Interviewer: The target is a DUF2200 family protein from Bacillota.

Its sequence: MTSNERVYNYTFSSIYKNYVNKVERKDKPVEQLDALLKWLTELNDNELAEYKQNNATLREFFEAAPMNPRRKEIKGVVCGVRVEDIEDPLMQEIRYMDKIVDELARGKNFENIFR

The starting nanobody, numbered sequentially along the chain: QVQLQESGGGSVQAGGSLKLSCAASGRDLSRAYMGWFRQAPGQDREFVATISSGGDTDYADSVKGRFTISRDNAKNTGYLQMNSLKPEDTAVYYCAALNEDATIPFPSDYYWGQGTQVTVSS

Modelled complex:
Amino acid sequence: MTSNERVYNYTFSSIYKNYVNKVERKDKPVEQLDALLKWLTELNDNELAEYKQNNATLREFFEAAPMNPRRKEIKGVVCGVRVEDIEDPLMQEIRYMDKIVDELARGKNFENIFR
Amino acid sequence: QVQLQESGGGSVQAGGSLKLSCAASGRDLSRAYMGWFRQAPGQDREFVATISSGGDTDYADSVKGRFTISRDNAKNTGYLQMNSLKPEDTAVYYCAALNEDATIPFPSDYYWGQGTQVTVSS
């Protein structure tokens, strides 16, 4: 199956490692990545730290996290797809996360990444 | 501009083995997911295997235990070792590399090679 379901079963911890590599390659501090993730998910430091080490899938992660309602103000393109146009709710949650991490990596003014 | 060139395809009897190679040029892919997909006549392109930049692998159930994906970052090259081949494995095999802007390996975010034919006769 070439569906997105395989991707939804990857662990959050493995994707977080990829995000750390992406932002550090662009000389951005991991604490800024973590601040954006906490804003997006409304997780606290202890909760986020647990997900960085456990085996929760992306599906389980986004089903459990409270999620900031302001995330719906995230607009624009990541990887050729406009995030506000995504109809699959789980894919849209993941692409909100992708978008703000991409903005950090590309050097958008940090305070403007928060919505 | 990245180019992906597959090699190692061909015809083999059922039970045989082939090793596919995917040489990348134009961009260093050491930090990208690399993968293999295949397409049989009249069917959609299907996932076969991926390997992350750190070496983590994932396989379609239909090939697990028979196929092994690997990579050599120094040579900018990916590989697919195919053992115990079956007629059902007959397809064009495509090398794929994740777009450098992508972090999550959604199928839609890959660049594709031109493909190499694998034919397995009974």

Designer: All structures and outcomes here are computed predictions, not experimental measurements.

Interviewer: The first trial is P107E, in CDR3, where the proline only grazes target S3, N4 and V7. What happens?

Designer: The substitution is predicted to be damaging, so the starting design remains the incumbent, our best so far. The glutamate rests against target S3, while binder D101 comes near the similarly charged target D102. Losing proline's rigidity may unsettle the loop.

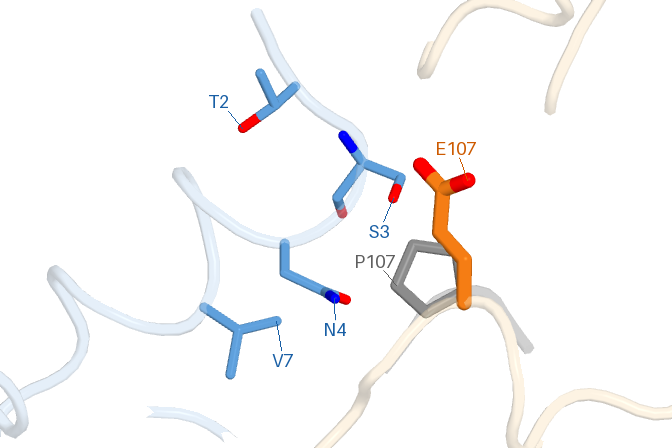
P107E near target S3, N4 and V7, with the old side chain gray, the new one orange and target residues blue. Throughout, dashed lines are the polar contacts of just the one model drawn; only those that persist from model to model count as bonds in the text.

Interviewer: What about I104Y? This CDR3 isoleucine lies against target I15.

Designer: The predicted effect is strongly negative, and isoleucine stays. No reliable bound arrangement emerges, so I can only infer that tyrosine is too bulky for the space.

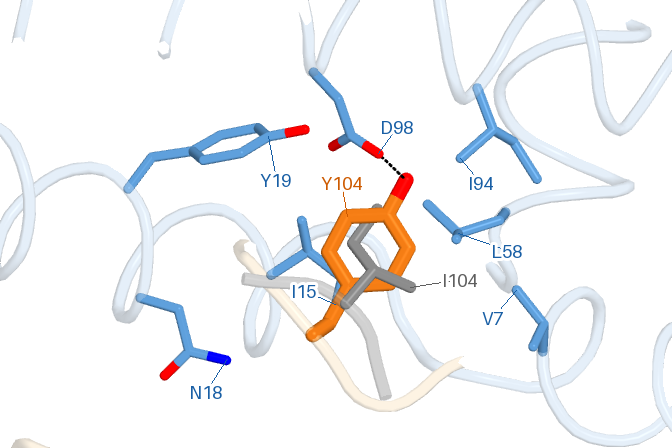
I104Y among target I15, Y19, L58 and I94.

Interviewer: Next come R31Q and F106E together. In CDR1, R31 leans on target R25, another positive charge. In CDR3, F106 nestles among target N4, V7, Y8, M91, I94 and R95.

Designer: The pair is predicted to be severely damaging, and neither is kept. The nanobody cannot be placed with confidence. Putting a charge into phenylalanine's largely hydrophobic site is a plausible cause, but the two substitutions are not separated.

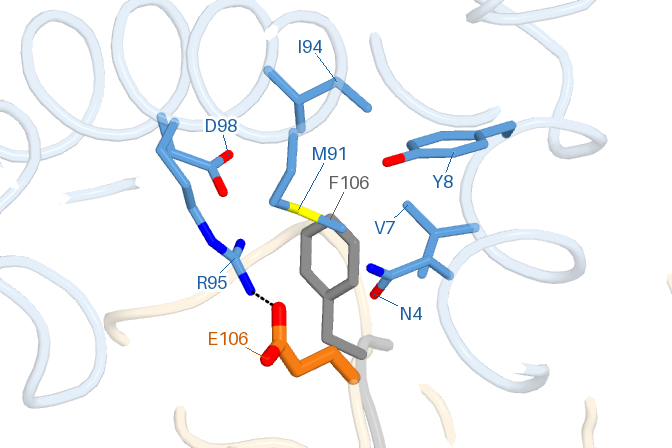
F106E among target V7, Y8, M91 and I94.

Interviewer: And S30Q, at a CDR1 serine with no consistent target contact?

Designer: It is predicted to be advantageous and becomes the incumbent. The glutamine only brushes target R25, but binder R31 leaves that arginine, which may relieve repulsion. Elsewhere, target Y10 gains packing from binder Y33 and D58 and a hydrogen bond from binder T50, so the benefit looks indirect.

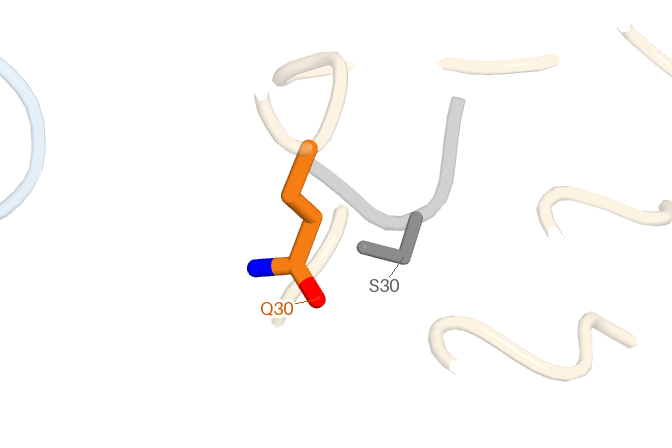
S30Q, with no target residue close enough to be drawn.

Interviewer: Binder R31 now has no lasting partner on the target. What does R31D do?

Designer: The predicted effect is positive, and it joins S30Q in the incumbent. The aspartate lies against target R25 and forms a salt bridge with it, and binder D28 bridges to R25 too. Binder S53 and D56 gain hydrogen bonds to target N18 and S14, respectively, though some other contacts fall away. Removing a positive charge from the loop facing R25 probably helps.

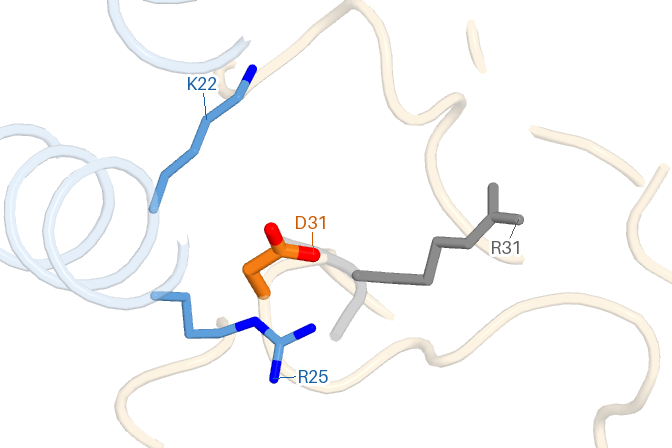
R31D near target K22 and R25, with the old binder laid onto the new pose.

Interviewer: Now N99E with D101W, both in CDR3. N99 touches target C79. D101 hydrogen-bonds to that cysteine's backbone and forms a salt bridge with target R106, but sits close to target D102.

Designer: Together they are predicted to be damaging, so the incumbent stands. E99 still touches target C79, while W101 spreads over target V78, C79, R95, D98 and D102 and makes a backbone hydrogen bond to K22. Target R106 loses its salt bridges to binder D101 and E100. That may outweigh the added packing, though neither substitution can be blamed alone.

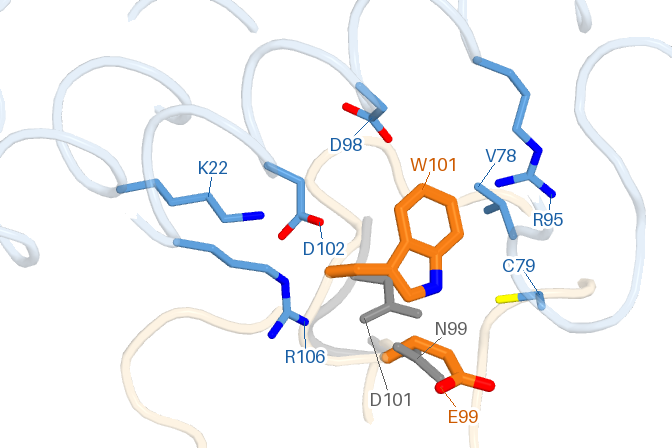
D101W and N99E near target V78, C79, D102 and R106.

Interviewer: How does I104D fare? In the incumbent, the isoleucine contacts target I15, Y19, L58, I94 and D98, with a backbone hydrogen bond to D98.

Designer: It is predicted to be highly damaging and is dropped. There is no trustworthy model of the complex to inspect. Aspartate would probably have to shed water to enter a mostly nonpolar pocket, with the negative target D98 alongside.

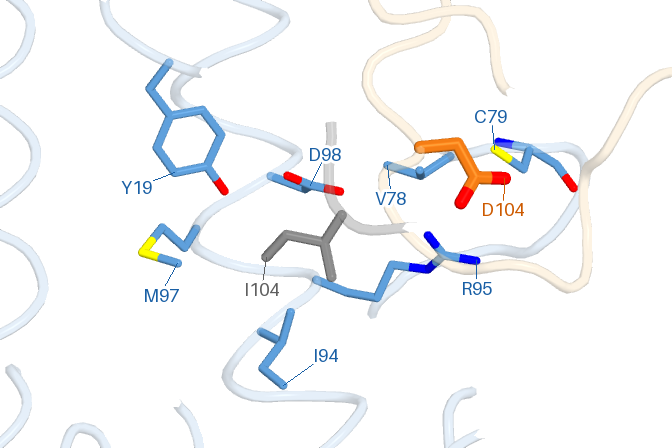
I104D near target Y19, I94 and D98, with the variant laid onto the earlier design's pose.

Interviewer: A102S changes a CDR3 alanine that skims target K22, V78, C79, R95 and D98. What is the prediction?

Designer: It is tolerated, with essentially no change, and the incumbent keeps alanine. Serine hydrogen-bonds to target R95 and D98, but the bonds from binder I104's backbone to target D98 and from binder D56 to target S14 disappear. The gains and losses may simply cancel.

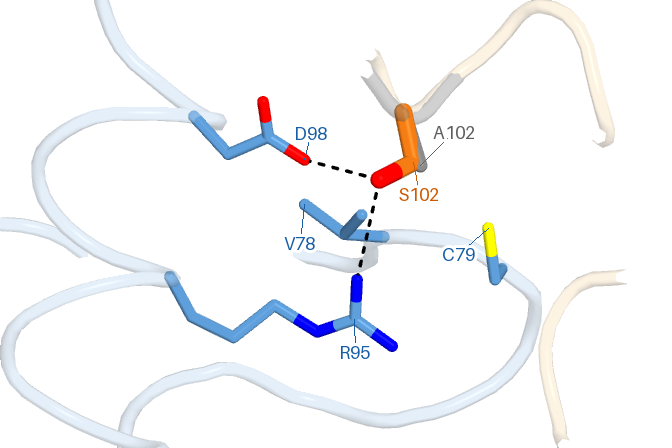
A102S beside target V78, C79, R95 and D98.

Interviewer: What about I104V, in that pocket of target I15, Y19, L58, I94 and D98?

Designer: Valine is predicted to be advantageous and is carried forward. It no longer reaches target Y19 but keeps the other contacts, including the backbone hydrogen bond. Binder T103 also loses a hydrogen bond to target K22, so the contacts alone do not explain the gain. Given the tyrosine and aspartate results, I infer that a compact hydrophobic side chain fits most comfortably.

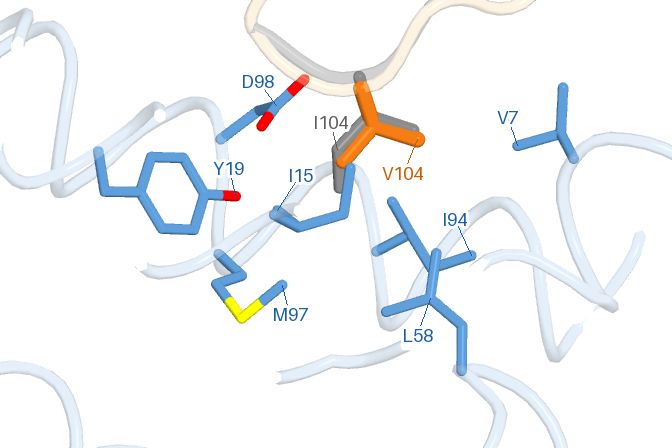
I104V among target I15, Y19, L58, I94 and D98.

Interviewer: Then A32G with S52D. A32, in CDR1, makes no regular target contact, and S52, in CDR2, lightly touches target N18.

Designer: The pair has a positive predicted effect, and both enter the incumbent. G32 still has no steady partner, while D52 presses against target N18 and hydrogen-bonds to it. Binder S53 adds a backbone hydrogen bond to N18, and binder Y33 trades its hydrogen bond there for packing. Binder T50 and D56 lose their bonds to the target. A better fit around the asparagine's amide could explain the gain, but glycine's flexibility may also contribute.

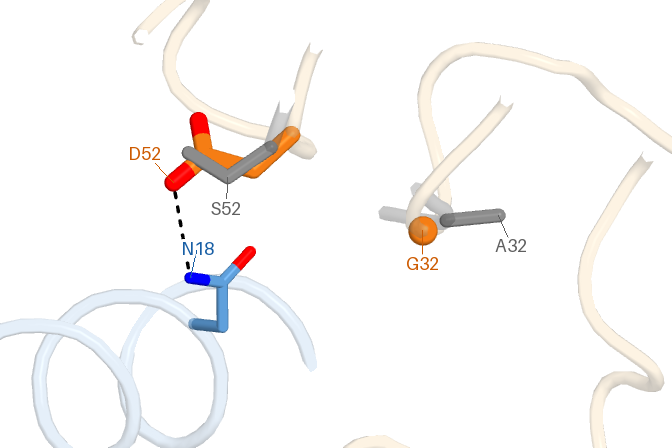
S52D and A32G with target N18.

Interviewer: What does D101W do alone? The aspartate currently touches target V78 and C79, bonds to C79's backbone and pairs with target R106, still close to D102.

Designer: It is predicted to be tolerated, without real gain, so aspartate stays. Tryptophan lies against target D102 and R106 and makes a backbone hydrogen bond to K22. Packing and reduced repulsion may offset the lost salt bridge. This casts suspicion on N99E in the earlier pair, although the incumbent has changed since.

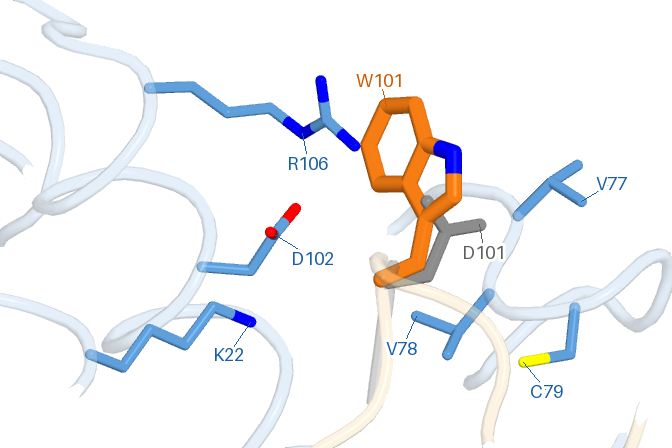
D101W near target K22, V78, C79, D102 and R106.

Interviewer: Next are D52E and Y59W, in CDR2. D52 has its packing and hydrogen bond with target N18, and Y59 just reaches target R6.

Designer: Their predicted effect is strongly negative, and both are discarded. E52 still touches target N18 but loses the hydrogen bond, while W59 gains a backbone hydrogen bond to target R6. Glutamate may be too long for the N18 geometry, or tryptophan's bulk may be costly. This trial cannot tell them apart.

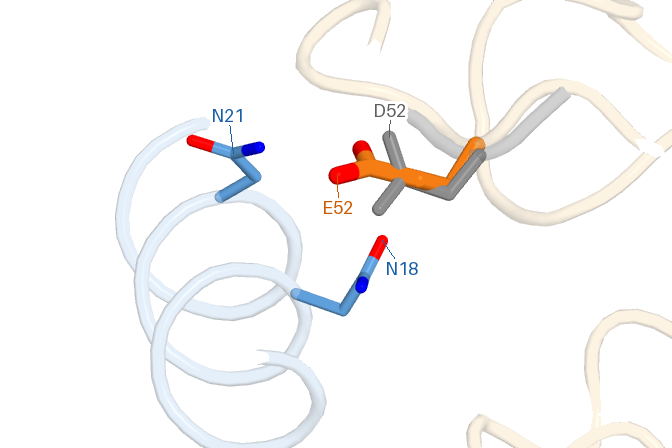
D52E beside target N18 and N21.

Interviewer: And D31F, replacing the aspartate that rests on target R25 and forms a salt bridge with it?

Designer: The predicted effect is neutral, leaving D31 in place. Phenylalanine also lies against R25, although that arginine loses its salt bridges to binder D31 and D28 and its contact with binder Q30. An aromatic ring can interact favorably with arginine, which may compensate. A negative charge does not seem essential here.

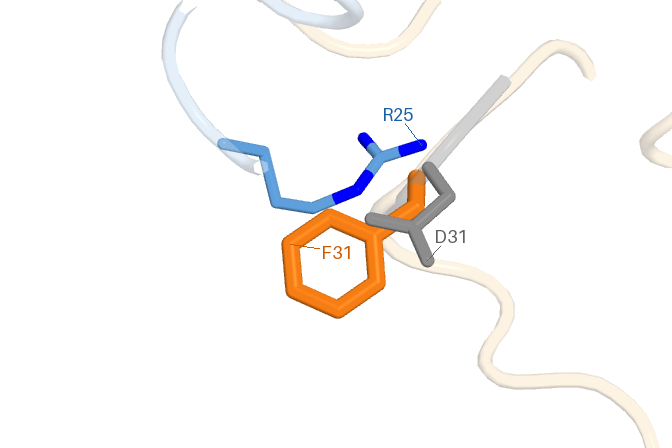
D31F beside target R25.

Interviewer: Y33E changes a CDR1 tyrosine that sits against target Y10, I15 and N18. How does it compare?

Designer: It is predicted to be very damaging, so the incumbent holds. Glutamate scarcely reaches target Y10. Hydrogen bonds from binder S53 to target N18 and N21, and from binder D58 to Y10, are lost, though binder D56 gains a salt bridge to target K17. The ring probably both fills space and supports the neighboring polar contacts.

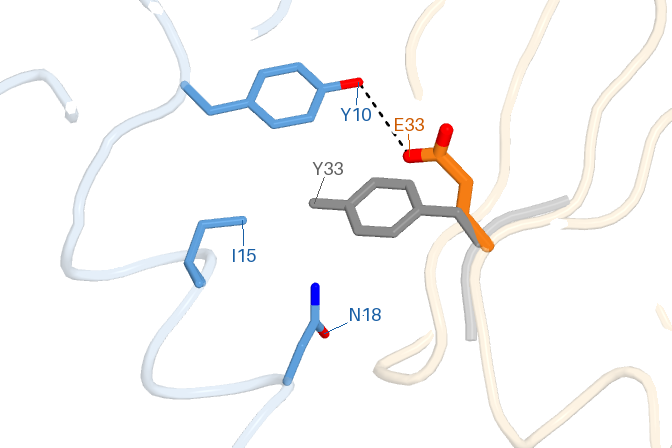
Y33E near target Y10, I15 and N18.

Interviewer: What about F106T? The phenylalanine is surrounded by target N4, V7, Y8, M91 and I94.

Designer: The predicted effect is negative, and phenylalanine is retained. Threonine makes only glancing contact with target V7, M91 and R95, and binder D58 loses its hydrogen bond to target Y10. A small polar side chain probably cannot fill this broad hydrophobic site.

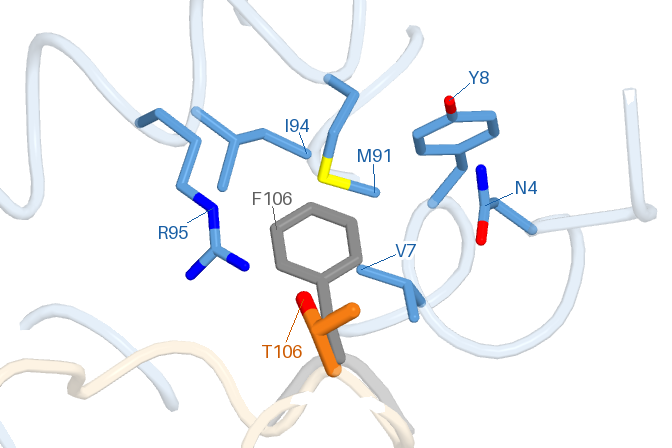
F106T among target V7, Y8, M91, I94 and R95.

Interviewer: Next door in CDR3, P105 rests on target Y10. What follows from P105L?

Designer: Leucine is predicted to be severely damaging and is not adopted. It only grazes target V7 and Y10. Other CDR3 residues gain contacts, but binder D28, Q30 and D31 each lose an interaction with target R25. Proline may hold a loop shape that seats the whole nanobody.

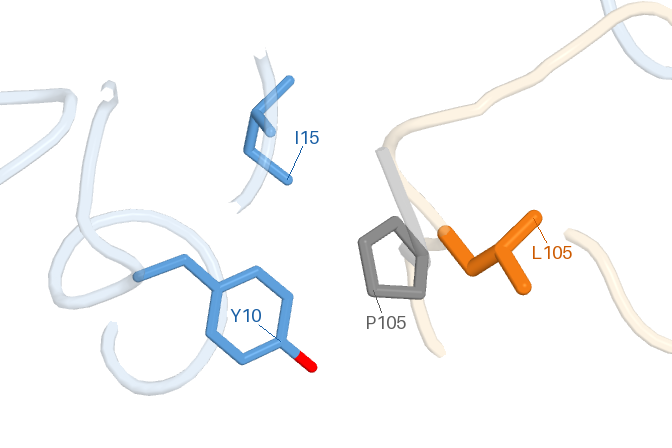
P105L near target Y10 and I15.

Interviewer: And Y33K, at the tyrosine lying across target Y10, I15 and N18?

Designer: That has a large negative predicted effect, so tyrosine stays. Lysine finds no stable contact, binder S53 loses its backbone hydrogen bond to target N18, and binder D58 loses its bond to target Y10. Since either charge is damaging here, the missing aromatic ring is the likely common cause.

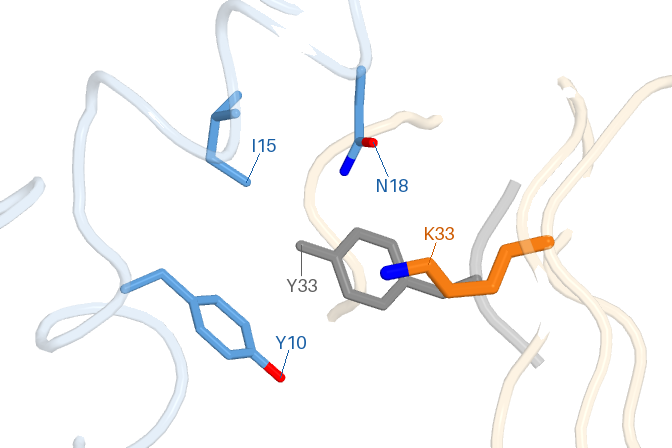
Y33K near target Y10, I15 and N18.

Interviewer: Which design comes out best overall?

Designer: The one carrying S30Q, R31D, A32G, S52D and I104V. It is predicted to be far better than the start, with a confidently modelled interface.

Its sequence: QVQLQESGGGSVQAGGSLKLSCAASGRDLQDGYMGWFRQAPGQDREFVATIDSGGDTDYADSVKGRFTISRDNAKNTGYLQMNSLKPEDTAVYYCAALNEDATVPFPSDYYWGQGTQVTVSS

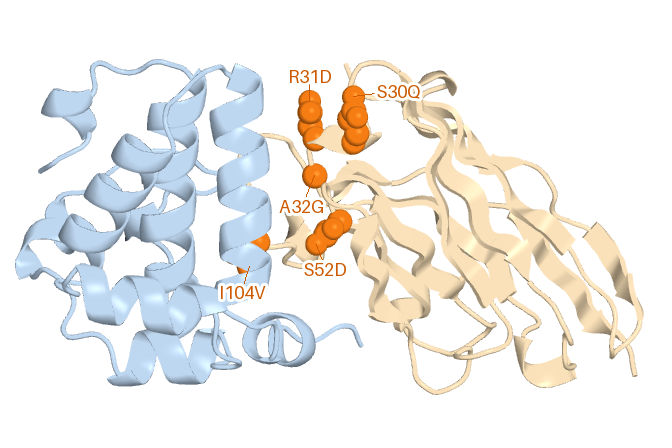
The whole final complex, with the target pale blue, the binder pale orange and side chains that differ from the start as orange spheres.

Interviewer: What does this target want from a binder?

Designer: The predictions favor a closely fitted hydrophobic center. That means a compact valine at binder 104 against target I15, L58 and I94, proline at 105 against target Y10, and a large nonpolar ring at 106 among target V7, Y8, M91 and I94. Tyrosine at binder 33 covers target Y10, I15 and N18.

Around that center, they favor glutamine at binder 30 and aspartate at 31 facing target R25, with phenylalanine at 31 doing about as well. Aspartate at binder 52 bonds to target N18 and is favored in combination with glycine at 32. Binder D58 and D109 keep their salt bridges to target R6 and R95, though no trial tests them. Binder 101 accepts tryptophan and 102 accepts serine, without benefit.

The predictions argue against arginine at binder 31, a charge at 33, aspartate or a bulky ring at 104, leucine at 105 and a small polar residue at 106. Extra contacts alone do not promise stronger predicted binding, because they often come at the expense of others.